The starting design is a nanobody (VHH) modelled against a largely helical, hydrophobic surface of a DUF1353 domain-containing protein. All structures and binding effects here are computational predictions, with no experimental measurement behind them.

Target: MFIGNIVIDHVEGTTNSFEVVLPFRYKGKKWDVAVKGGWVSDGASVPKIFWNIFPPVAGRYLEAAILHDALYKAEILPRKECDLLFLEAMEELGVKKWKRLTMYYAVRMFGWRVWRSHKGEEVLKAREYIKVKPMKGRK

Starting design: QVQLQESGGGLVQPGGSLRLSCAASGSISSSSIVGWYRQAPGKQREPVAISYGRDVTDYAEPVKGRFTISRDNAQNKVYLQMNSLKPEDTAVYYCWLLNLARGTQSWGQGTQVTVSS

Here is the predicted structure of the unmutated complex.
Amino acid sequence: MFIGNIVIDHVEGTTNSFEVVLPFRYKGKKWDVAVKGGWVSDGASVPKIFWNIFPPVAGRYLEAAILHDALYKAEILPRKECDLLFLEAMEELGVKKWKRLTMYYAVRMFGWRVWRSHKGEEVLKAREYIKVKPMKGRK
Amino acid sequence: QVQLQESGGGLVQPGGSLRLSCAASGSISSSSIVGWYRQAPGKQREPVAISYGRDVTDYAEPVKGRFTISRDNAQNKVYLQMNSLKPEDTAVYYCWLLNLARGTQSWGQGTQVTVSS
Repeated sequence: MFIGNIVIDHVEGTTNSFEVVLPFRYKGKKWDVAVKGGWVSDGASVPKIFWNIFPPVAGRYLEAAILHDALYKAEILPRKECDLLFLEAMEELGVKKWKRLTMYYAVRMFGWRVWRSHKGEEVLKAREYIKVKPMKGRK
Repeated sequence: QVQLQESGGGLVQPGGSLRLSCAASGSISSSSIVGWYRQAPGKQREPVAISYGRDVTDYAEPVKGRFTISRDNAQNKVYLQMNSLKPEDTAVYYCWLLNLARGTQSWGQGTQVTVSS
């Protein structure tokens, strides 16, 4: 469940970069994720074809894509757990099943390329903005 | 850009079977997501069956247990086996391919399936 209003701003001069203006939180089934204001998502974790065929603004999955990119960049959780959080977040945003499964399996198949491309400096910087802890009372 | 051509549609009685075939003009890779959609008169196009590459498939609830999607990547073909057909299955059926490696989407022209006594 997303906590608070998600306020994001497109970064001028870029194709898919968005700044998280206000901090937001996602409380999932297994993981509690917090993203501080000022972090910039470059949209790399979600394949670019989806920006065209499922525009994030019209498709209502932009918040889930930013969450997914944050989790990928910080590398706190295993990649599969980040992809499952993406799927879960899309479901809570009301993304239709066939759309969210299509995007989920795309990142399962291709997300490793983006994941291994991260430099250690990028990962450490992302961890200043992105915090992850287990959800209490979950099995 | 891959072109898709459906075949195998037609008129069939309730309880009957049809096998739809979709021929792709180019390579269908293991990184391709393929599926079948249908559009009944006066309704929006809806997904029927989607194959996500490996053994993972998803079916629309009305067709579960009756329809089976399969693919033959070596021959660049996708199939939809439709059993126990009902009048409600009457629609134009479209083949769909999403090539994730190239970032492209393709639709076939559609094939009519009519289930009527």

Numbering runs sequentially along each chain, not by an antibody scheme. In CDR1, S31 meets target F110, and I33 meets target T102 and M109. In CDR2, Y52 lies across target L101, T102 and Y105, V56 touches Y105, and D58 pairs with target K97, which also has the like charge of binder K64 nearby. Binder Y37, P47 and I50 gather around target W98. From CDR3, L98 and L100 together cover target I49, F50, A106 and F110.

Each new design is built from the best so far, the incumbent, and compared with it.

## Design 1: positions 58 and 98

D58->I/L98->N is predicted to weaken binding greatly. Binder D58 has a salt bridge to target K97 and touches target L101, while L98 rests against target I49 and F50. The variant cannot be placed reliably on the target. Removing the charge or putting a polar amide against hydrophobic side chains could each be responsible. The starting design stays.

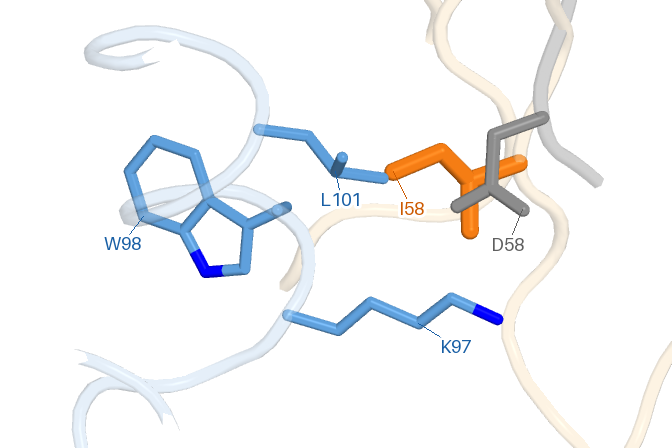
D58->I near target K97, W98 and L101, with the old side chain gray, the new one orange and target residues blue. Each close-up shows one of several predicted models, with close polar atoms joined by dashes; the text goes by what most predictions agree on, which may be fewer bonds.

## Design 2: position 103

With G103->Q, the nanobody is expected to be a stronger binder. Glycine only grazes target I49, whereas glutamine reaches target P47 and K48 and hydrogen-bonds to the backbone of K48 and I49. These bonds plausibly anchor CDR3, outweighing a lost contact between binder Y37 and target W98. This design becomes the incumbent.

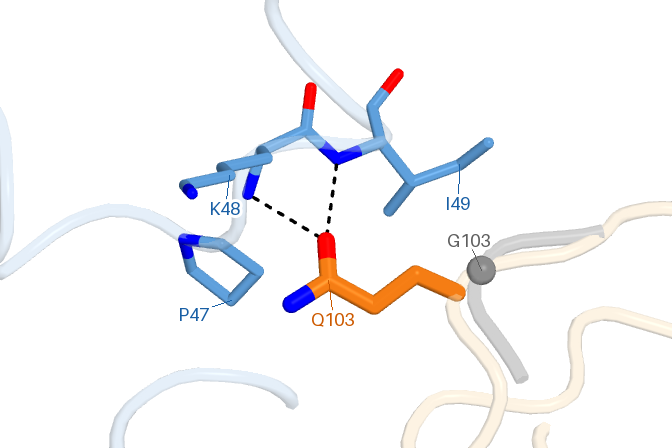
G103->Q beside target P47, K48 and I49.

## Design 3: position 101

A101->L leaves predicted binding about the same. Both side chains touch target F110, and the larger leucine finds no further partner. Alanine is retained.

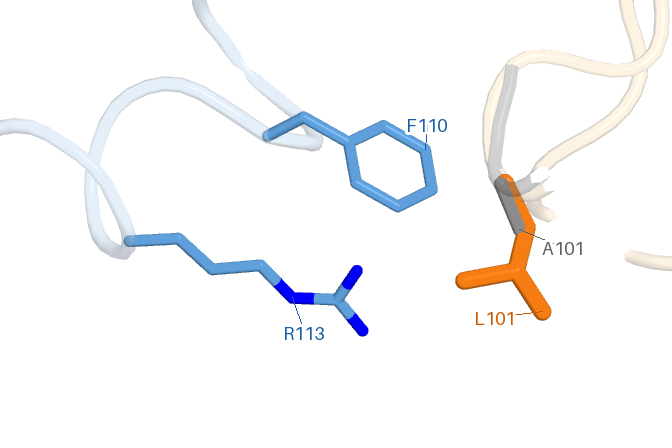
A101->L with target F110 and R113.

## Design 4: positions 58 and 100

The D58->I/L100->K design is expected to be a much weaker binder and is dropped. No dependable binding arrangement emerges. It removes the acid that pairs with target K97 and puts a charge where leucine sits among target F50, A106 and F110. Burying lysine is generally costly, but the two effects cannot be separated here.

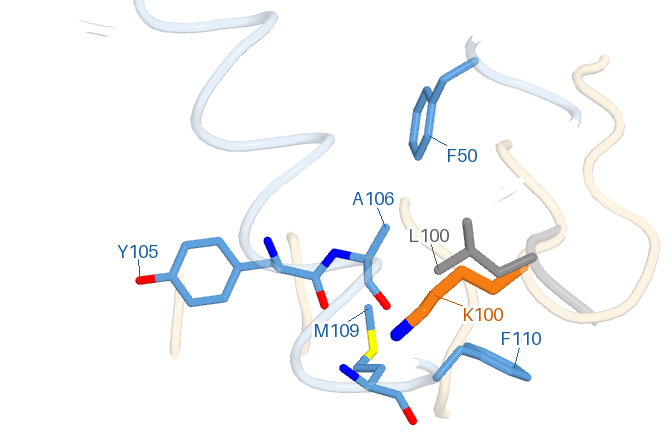
L100->K, overlaid on the earlier design's pose, among target F50, Y105, A106, M109 and F110.

## Design 5: positions 31 and 53

Together, S31->Y/G53->T are predicted to strengthen binding. Tyrosine keeps serine's contact with target F110 and adds M109. Threonine meets target Y105, where glycine has no lasting contact. Binder D58 meanwhile loses touch with target L101. Either side chain could help by covering more hydrophobic surface, and both are carried forward.

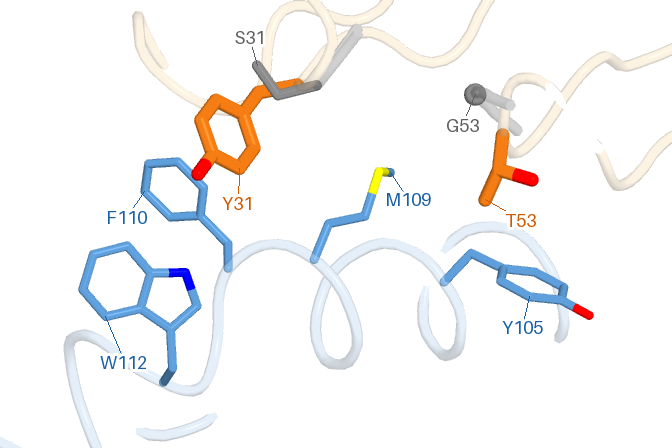
S31->Y/G53->T with target Y105, M109, F110 and W112.

## Design 6: position 101

Repeated on the new incumbent, A101->L again makes little difference to predicted binding. Leucine still reaches only target F110, which alanine already touches, so alanine stays.

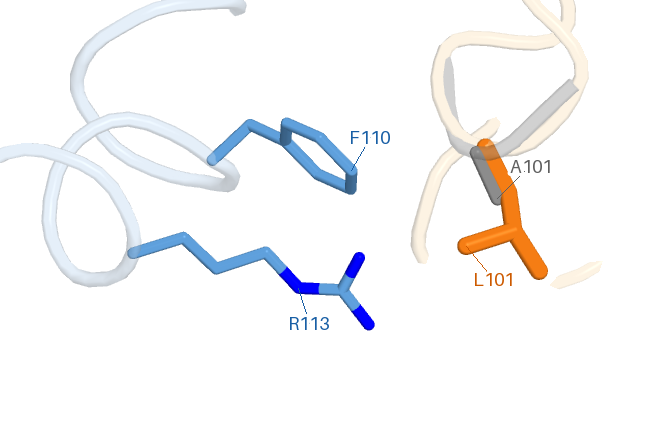
A101->L near target F110 and R113.

## Design 7: position 52

Y52->V is predicted to weaken binding and is not kept. Tyrosine spans target L101, T102 and Y105, while valine touches target W98 and L101. The neighbors shift too: binder I33 loses target M109, V56 loses target Y105, and D58 trades its salt bridge for simple contact with target K97 and W98 and a hydrogen bond to the W98 backbone. The broad ring appears to set how CDR2 sits.

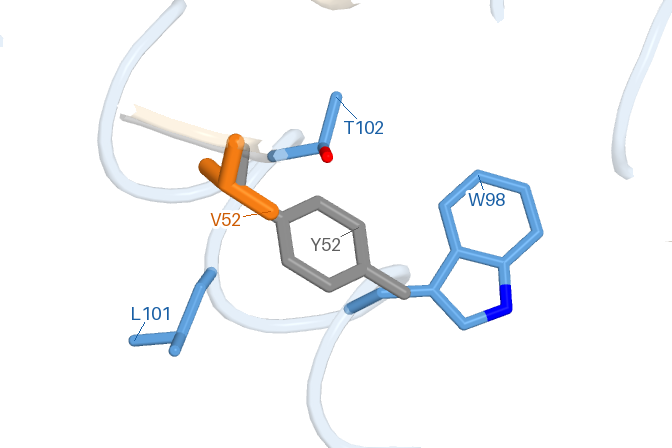
Y52->V with target W98, L101 and T102, the old binder overlaid on the new pose.

## Design 8: position 56

Predicted binding is essentially unchanged by V56->A. Alanine still touches target Y105, and binder D58 gains contacts with target K97 and L101. A small side chain seems sufficient, but with no clear gain the incumbent keeps valine.

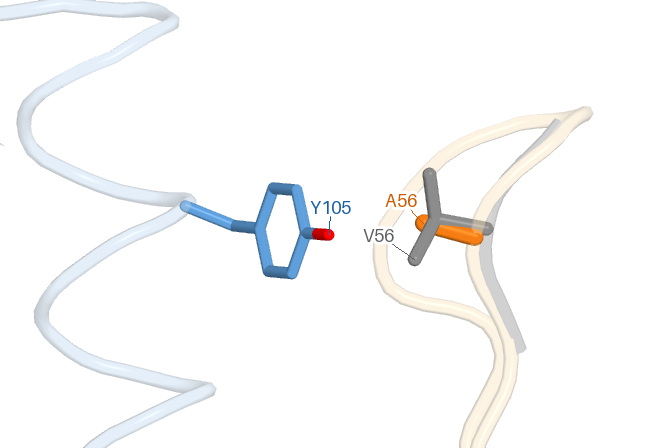
V56->A beside target Y105.

## Design 9: position 56

The V56->W design is expected to be a far weaker binder. Tryptophan touches target Y105 just as valine does, so the contacts do not explain the loss. Since alanine is tolerated, excess bulk is a reasonable guess. Valine remains.

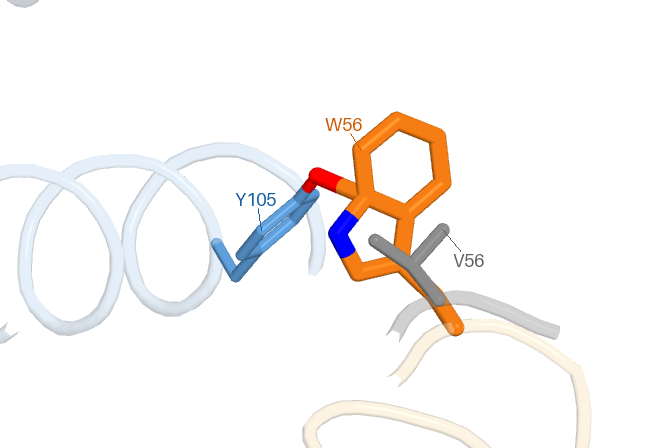
V56->W beside target Y105.

## Design 10: position 31

Y31->G is predicted to bind about as well as the incumbent. Tyrosine lies against target M109 and F110, which glycine merely brushes, so these contacts appear to be worth little. This suggests that T53 supplies the gain in design 5, although G53->T is not tested alone. Y31 stays.

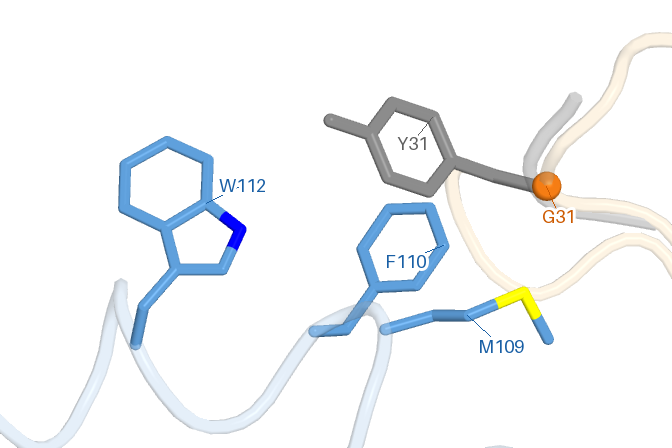
Y31->G with target M109, F110 and W112.

## Design 11: position 103

Q103->Y is predicted to weaken binding. Tyrosine rests on target I49 but lacks glutamine's hydrogen bonds to the backbone of target K48 and I49. Contact from the ring apparently cannot replace them, and glutamine is kept.

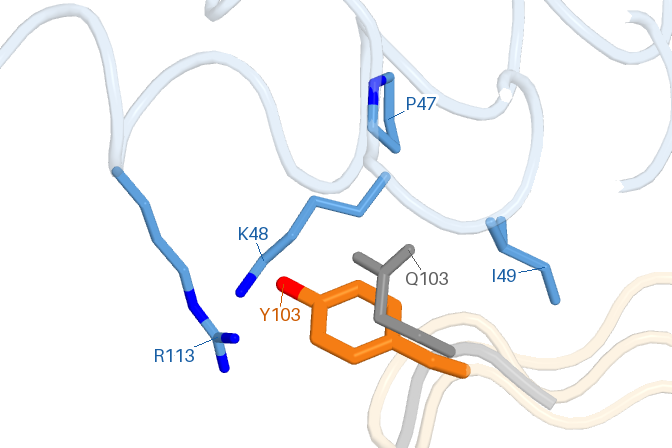
Q103->Y near target P47, K48, I49 and R113.

## Design 12: position 52

A much weaker binder is expected from Y52->N. The ring that covers target L101, T102 and Y105 is gone, and the complex can no longer be modelled with confidence. Like valine, asparagine is probably too short to span this surface, and its polarity may suit it even less. The incumbent stands.

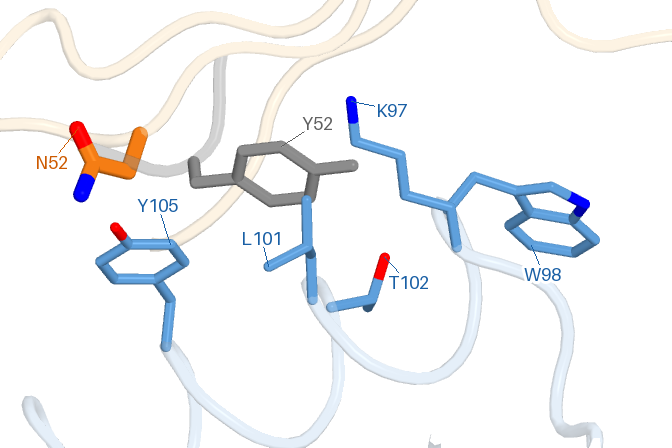
Y52->N, overlaid on the earlier design's pose, with target K97, W98, L101, T102 and Y105.

## Design 13: positions 98 and 101

L98->G/A101->F is predicted to weaken binding sharply and is discarded. Its placement on the target is uncertain. Glycine removes the side chain covering target I49 and F50, while phenylalanine adds bulk beside target F110. Because position 101 tolerates leucine, a cavity at 98 is the likelier cause, though the new ring may also contribute.

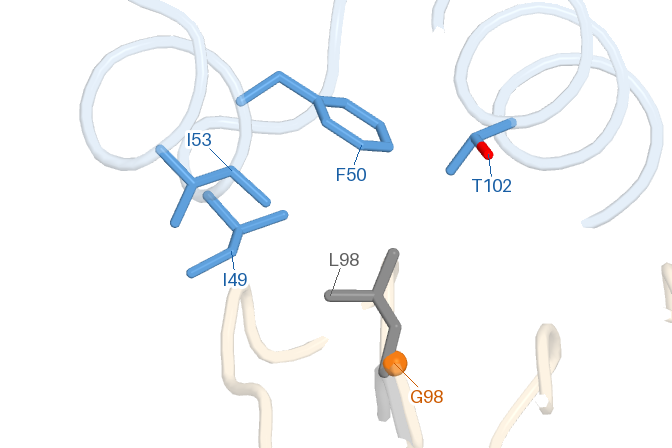
L98->G, overlaid on the earlier design's pose, with target I49, F50, I53 and T102.

## Design 14: position 30

S30->F has no appreciable effect on predicted binding. Serine and phenylalanine both make only glancing contact with target M109, suggesting a position too peripheral to use a large side chain. Serine is retained.

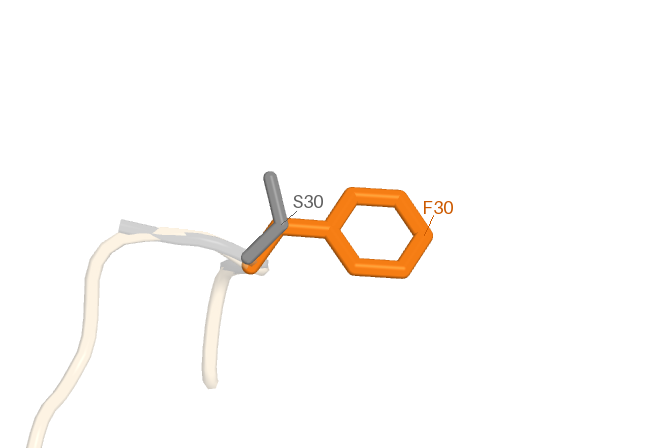
S30->F, with no target residue close enough to be drawn.

## Design 15: positions 53 and 103

With T53->M/Q103->Y, the nanobody is expected to be a far weaker binder. Methionine keeps target Y105 and adds M109, while tyrosine exchanges the backbone hydrogen bonds for contact with target P47 and I49. Elsewhere, binder Y52 gains a hydrogen bond to the target W98 backbone, D58 gains contact with target K97, K64 moves away from that lysine, and I33 loses target M109.

The loss exceeds that of Q103->Y alone, so methionine probably adds a cost in this combination, although the contacts do not show why. Neither substitution is kept.

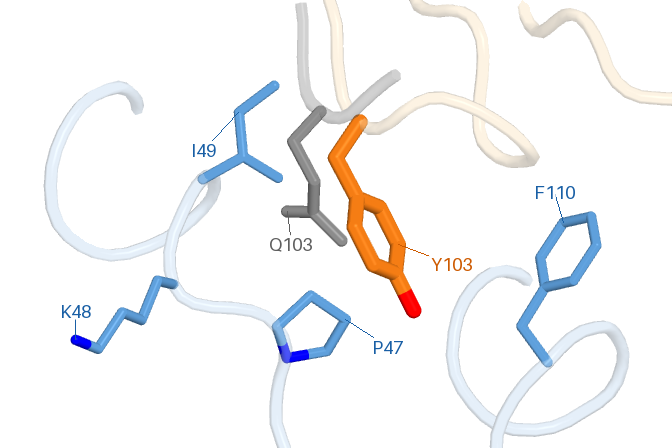
Q103->Y with target P47, K48, I49 and F110.

## Design 16: position 98

L98->I is predicted to strengthen binding and is adopted. Leucine touches target I49 and F50, and isoleucine only I49, so the contacts do not account for the gain. Branching closer to the backbone may fit the site better while keeping it hydrophobic.

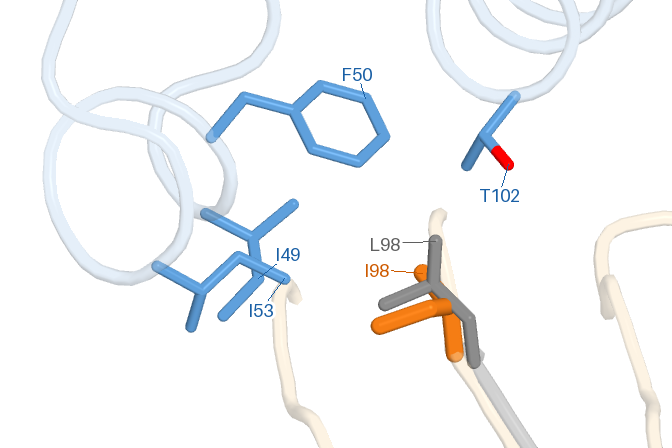
L98->I with target I49, F50, I53 and T102.

## What the target asks of a binder

The best design carries S31->Y/G53->T/L98->I/G103->Q. Its interface is modelled with confidence, and it is expected to be a much stronger binder than the starting design.

Final design: QVQLQESGGGLVQPGGSLRLSCAASGSISSYSIVGWYRQAPGKQREPVAISYTRDVTDYAEPVKGRFTISRDNAQNKVYLQMNSLKPEDTAVYYCWLINLARQTQSWGQGTQVTVSS

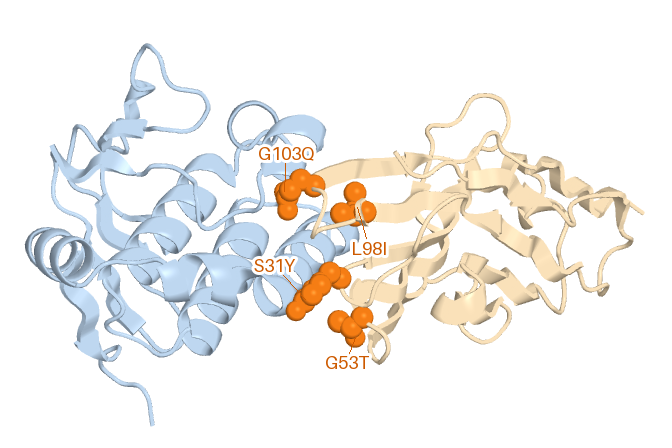
The final complex, with the target pale blue, the binder pale orange and side chains that differ from the start as orange spheres.

The predictions favor a hydrophobic interface supported by a few polar anchors. Binder position 52 does best with the broad ring of tyrosine across target L101, T102 and Y105, and threonine appears to suit position 53 beside Y105 and M109. Position 98 favors isoleucine against target I49, and position 103 favors glutamine, whose amide can bond to the backbone of target K48 and I49. It seems prudent to keep hydrophobic L100 among target F50, A106 and F110, and acidic D58 opposite target K97, although the evidence for both comes only from paired substitutions.

The predictions disfavor short side chains at binder position 52, tryptophan at 56 and tyrosine at 103. Less certainly, they disfavor methionine at 53, glycine or asparagine at 98, and lysine at 100. Extra bulk alone at 30, 31 or 101 brings little predicted benefit, even where it adds contact with the target.